# Reading a Nanobody Interface Through Its Side Chains

The target is the membrane-bound lysozyme inhibitor of c-type lysozyme from Microbulbifer.

Target sequence: MNRALAALTACAILVPAACDSGTGKSGGAVETRVYRCESGDQLEVKYLIPAQGPAAATMTYGNKLISMHQEPAASGVLFVADKGFPDYRWHTKGRSGTLVLHRSGNGEGEVLLGECTAP

Starting nanobody, numbered sequentially along the chain: ELQLVESGGGLVQAGGSLTVSCAASGRTFSTILMAWSRQAPGKERELVAGILIDGETVYADTVKGRFTISRDNAKNTLYLQMNSLKPEDTAMYYCAAIDSLRLRTGEDPWYWGQGTQVTVSG

Every structure and outcome here is computed, and none has been checked by experiment.

## 1. F29S/L33M

What does F29S/L33M do in the binder's CDR1, where F29 has no lasting target contact and L33 rests on target L48? The pair is predicted to strengthen binding and becomes the reference, the design on which subsequent candidates build.

M33 keeps the L48 contact, while binder I32, I53 and W110 gain target L48, G27 and S67, respectively. The loops may settle more snugly, though neither replacement can be credited alone.

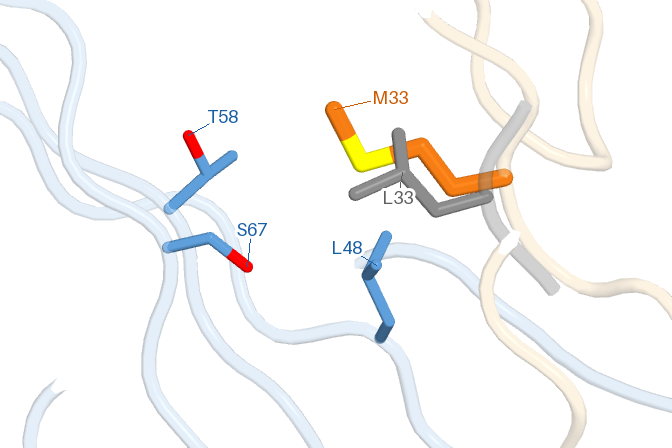
L33M near target L48, T58 and S67, with the old side chain gray, the new one orange and target residues blue. The close-ups each come from a single predicted structure, whose polar contacts are dashed; the text counts only contacts that most of the models share.

## 2. D54N

Binder D54 in CDR2 lies against target V30, so what happens when D54N removes its charge? Predicted affinity is essentially unchanged, and the reference stays. N54 still meets V30, suggesting that this contact needs no charge.

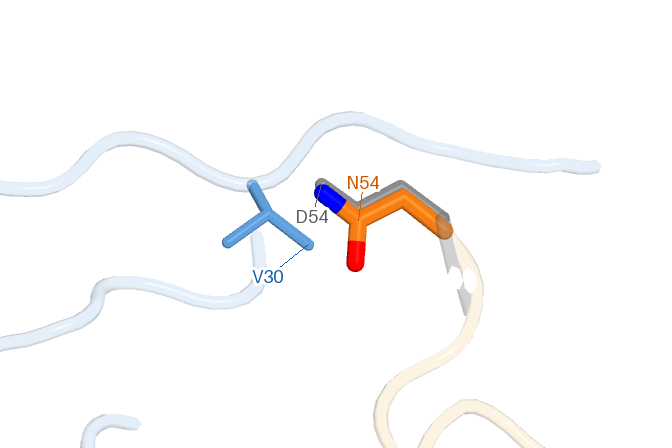
D54N beside target V30.

## 3. R104T

How does R104T fare in CDR3, where the arginine leans on target P54? It comes out level in the prediction and is not kept. Threonine also reaches P54, so a long, positive side chain seems dispensable here.

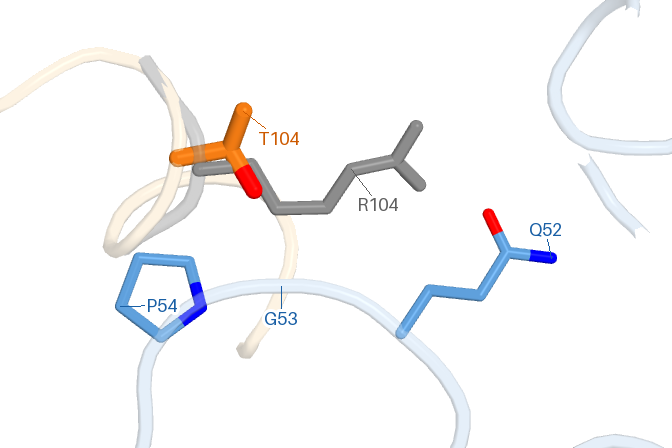
R104T with target Q52, G53 and P54.

## 4. I32L/I98T

Binder I32 touches target L48, and binder I98 grazes target S67. What follows from I32L/I98T? Predicted affinity is far lower.

The nanobody shifts, neither new residue holds a contact, and binder I53 leaves target G27. Altered branching at 32 or lost bulk at 98 may unsettle the loops.

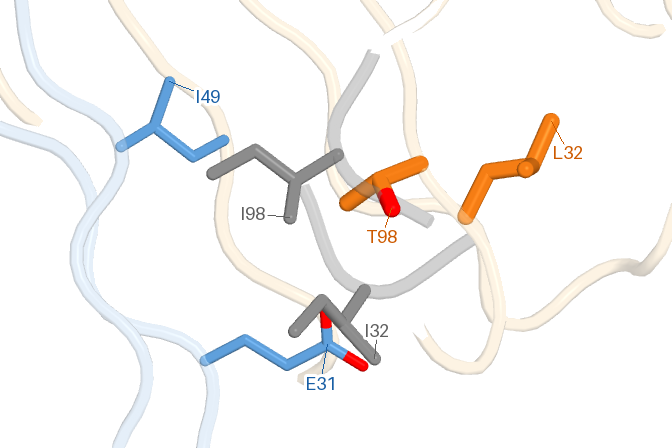
I32L/I98T with target E31 and I49, the old binder superimposed on the new pose.

## 5. L52G

What about L52G, at a CDR2 leucine nestled among target V30, K46 and L48? This candidate falls far behind in the prediction, with no reliable placement on the target. Glycine has no side chain, so it probably leaves a hydrophobic patch uncovered and may loosen the loop.

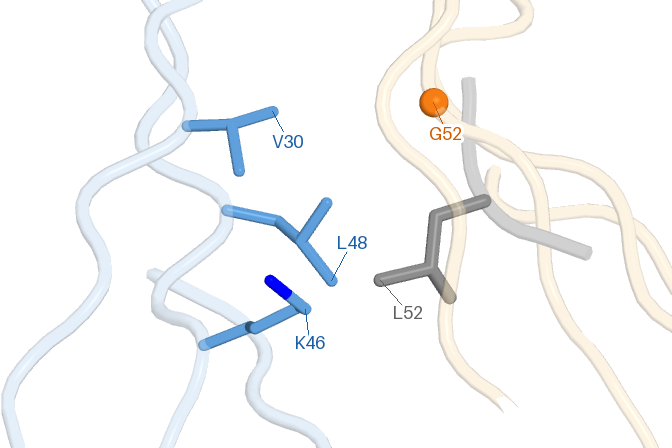
L52G with target V30, K46 and L48.

## 6. W110Y

Binder W110 in CDR3 lies against target S67 and D82 and hydrogen-bonds to the latter. How does the aromatic exchange W110Y turn out? It is predicted to weaken binding greatly, and no convincing arrangement emerges. This reference may depend on tryptophan's larger ring or its hydrogen-bond geometry.

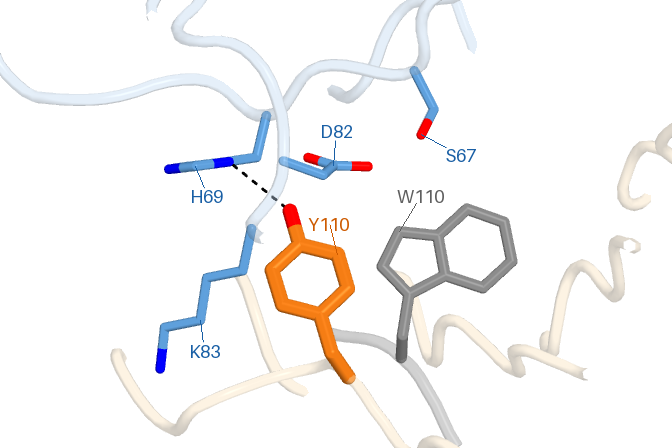
W110Y with target S67, H69, D82 and K83.

## 7. G50Y/I53F

What happens with G50Y/I53F, given that binder G50 skims target L65 and binder I53 meets target G27? Predicted affinity is much lower, and the nanobody's position becomes uncertain. Either ring could crowd CDR2, but there are no trustworthy contacts to confirm it.

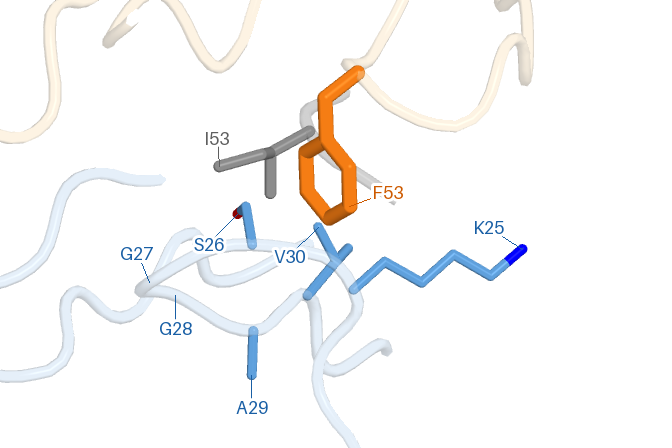
I53F beside the target stretch from K25 to V30.

## 8. E56D/L103S

Binder E56 forms a salt bridge with target K46, while binder L103 brushes target P50, P54, A55, A56 and H69. Where does E56D/L103S land? It comes out far behind in the prediction.

D56 keeps the bridge, and S103 only grazes P54. Lost hydrophobic cover at 103 is a plausible cause, though the shorter acid may contribute. New contacts elsewhere, including a hydrogen bond from binder S100 to the target Q52 backbone, do not compensate.

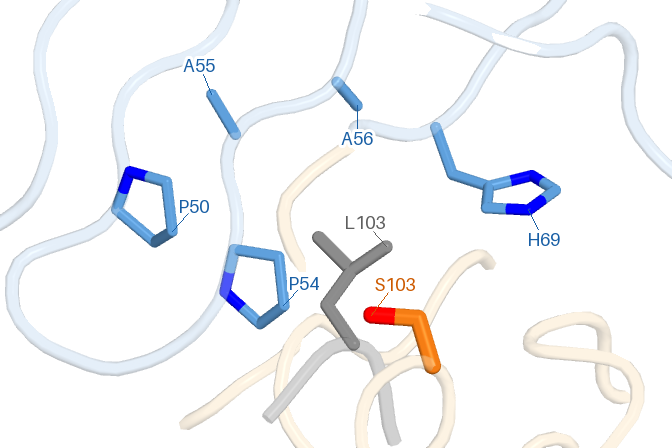
L103S with target P50, P54, A55, A56 and H69.

## 9. L103I/R104Q

And L103I/R104Q, which changes that same lightly engaged leucine along with the arginine on target P54? The pair is predicted to weaken binding sharply.

Yet I103 settles on target P54 and H69, and Q104 hydrogen-bonds to the target Q52 backbone. Binder W110 does lose target S67, but the contacts do not explain so large a drop.

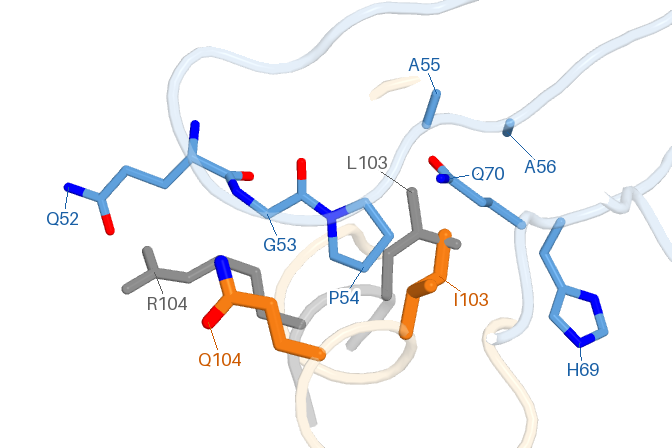
L103I/R104Q with target Q52 through A56, H69 and Q70.

## 10. I98K

Binder I98 in CDR3 makes only glancing contact with target S67. What does a positive charge do there, in I98K? Predicted affinity is higher, and this candidate becomes the reference.

K98 forms a salt bridge with target D82 and hydrogen-bonds to target S67 and the M68 backbone. Its long, amine-tipped side chain likely satisfies polar groups that isoleucine cannot. Binder R45, L47 and L52 also gain target F85, S67 and T58, respectively, while binder W110 gives up S67.

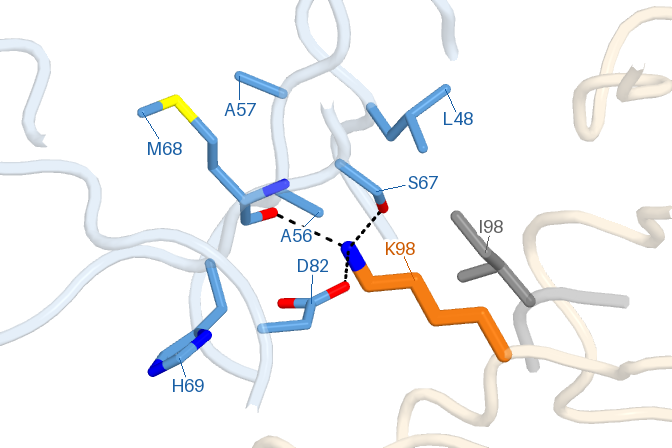
I98K among target residues including S67, M68 and D82.

## 11. M33N/R104T

Binder M33 sits on target L48, and binder R104 now lies along target Q52 and G53. What comes of M33N/R104T? The candidate ends up far behind in the prediction, without a dependable pose.

Since R104T was neutral earlier, suspicion falls on placing polar asparagine against hydrophobic L48. The reference has since changed, however, so that remains an inference.

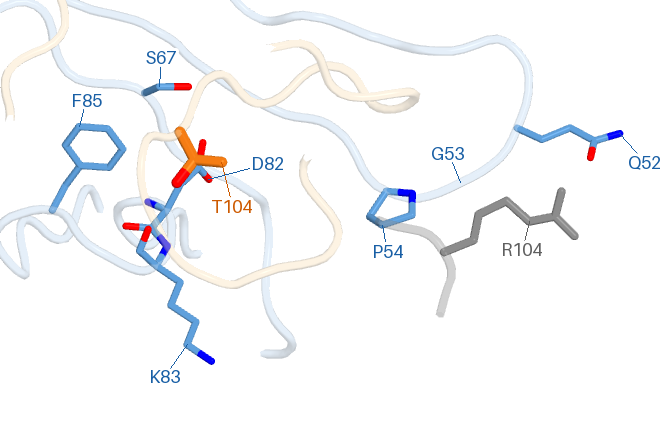
R104T, with the variant superimposed on the earlier pose, and target residues including Q52, G53 and P54.

## 12. L52H

How does L52H fare, with the leucine now touching target V30, K46, L48 and T58? It is predicted to weaken binding. Histidine keeps all but V30, and binder I53 loses target G28. A flat, polar ring probably fits this patch less well than branched leucine.

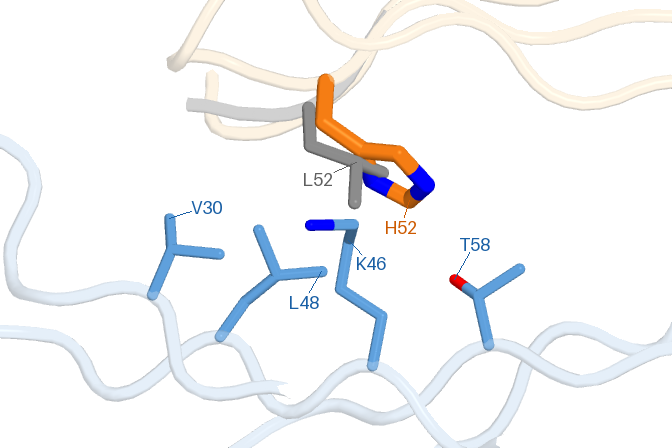
L52H with target V30, K46, L48 and T58.

## 13. W110Y

What does W110Y do in the current reference, where the tryptophan touches and hydrogen-bonds to target D82? Predicted affinity holds about steady, and the reference keeps tryptophan.

Y110 hydrogen-bonds to target S67 and D82. Only I98K separates this candidate from the sixth, so the lysine may secure this region enough to make tyrosine tolerable.

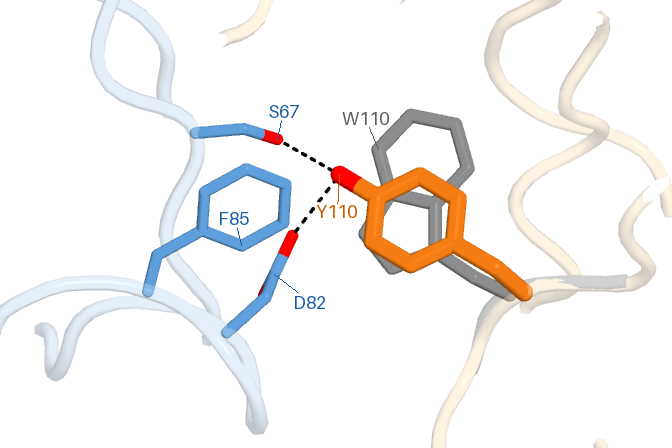
W110Y with target S67, D82 and F85.

## 14. L52F

What if L52F puts a nonpolar ring where leucine meets target V30, K46, L48 and T58? The candidate comes out behind in the prediction.

Like histidine, phenylalanine misses V30. Binder M33, R45 and L103 also lose target L48, F85 and P54, respectively. Shape appears to matter here as well as hydrophobicity.

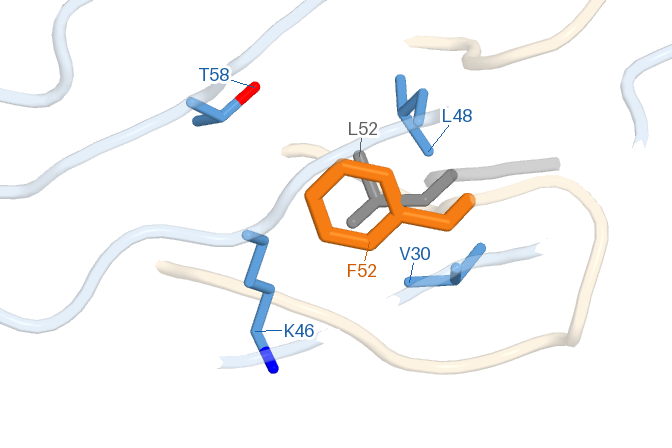
L52F with target V30, K46, L48 and T58.

## 15. R104H

Binder R104 runs alongside target Q52 and G53, so what does R104H change? The prediction is roughly a tie, leaving the reference in place. Histidine only skims target G53 and P54, again suggesting that this side chain contributes little.

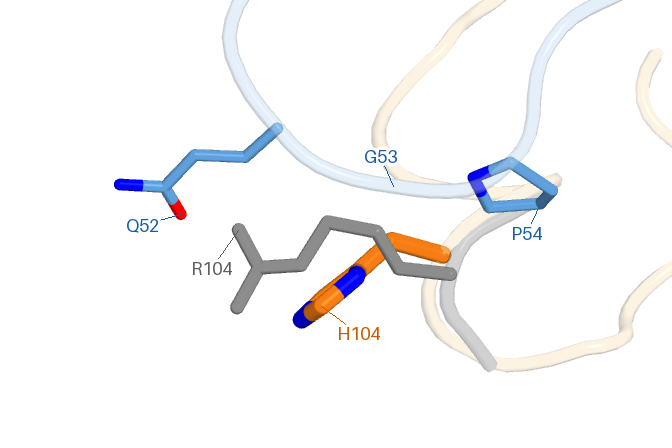
R104H with target Q52, G53 and P54.

## 16. W110R

With binder W110 hydrogen-bonded to acidic target D82, what should we expect from W110R? Predicted affinity is lower, although arginine forms a salt bridge with D82.

Binder K98 already pairs with that acid, so another positive charge may add too little to repay the loss of an aromatic ring.

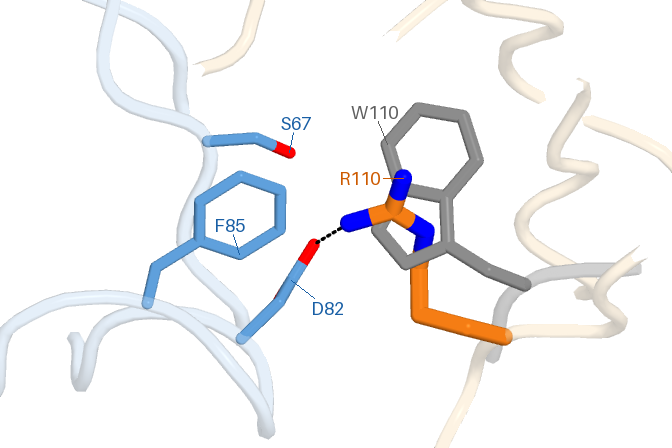
W110R with target S67, D82 and F85.

## 17. V58I/S100M

Binder V58 contacts target K46 and L65, and binder S100 contacts target P50. What does enlarging both through V58I/S100M do? It is predicted to weaken binding.

I58 adds target T58, and M100 adds target L48, A55 and A56. However, binder I32 loses L48, binder L52 loses T58, and binder D61 loses its backbone hydrogen bond with target N63. The added bulk may displace useful contacts, though neither replacement is tested alone.

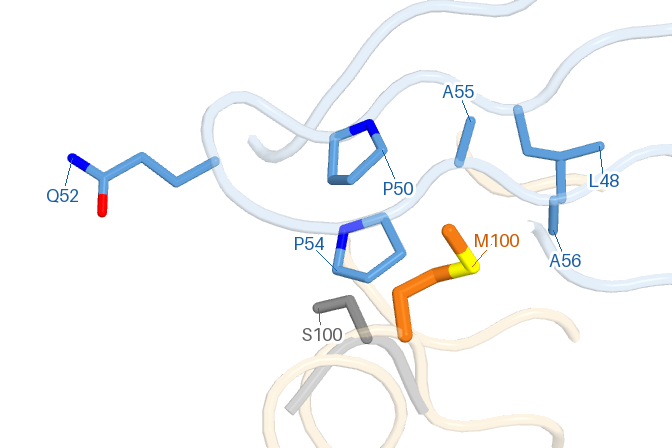
S100M with target L48, P50, Q52, P54, A55 and A56.

## What this target wants

The best design carries F29S/L33M/I98K. It comes out far ahead of the start in the prediction, with a confidently modelled interface.

Final sequence: ELQLVESGGGLVQAGGSLTVSCAASGRTSSTIMMAWSRQAPGKERELVAGILIDGETVYADTVKGRFTISRDNAKNTLYLQMNSLKPEDTAMYYCAAKDSLRLRTGEDPWYWGQGTQVTVSG

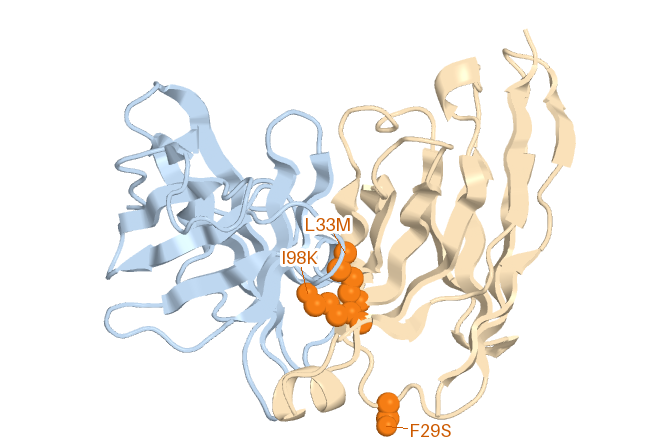
The final complex, with the target pale blue, the binder pale orange and the side chains of F29S/L33M/I98K as orange spheres.

The predictions favor aliphatic side chains over the target strands bearing V30, K46 and L48. Binder L52 outperforms glycine, histidine and phenylalanine there, while I32 and M33 help cover L48 and E56 pairs with K46.

Around target S67, M68 and D82, they favor lysine at binder position 98 and an aromatic hydrogen-bond donor at 110. Tryptophan serves with either residue tried alone at 98, but tyrosine serves only alongside K98. Binder positions 54 and 104 tolerate the single replacements tried.

The predictions argue against arginine at 110 and, less certainly because the replacements came in pairs, against small polar residues at 33 or 103, rings at 50 or 53, and extra bulk at 58 or 100. Added contacts alone do not ensure higher predicted affinity.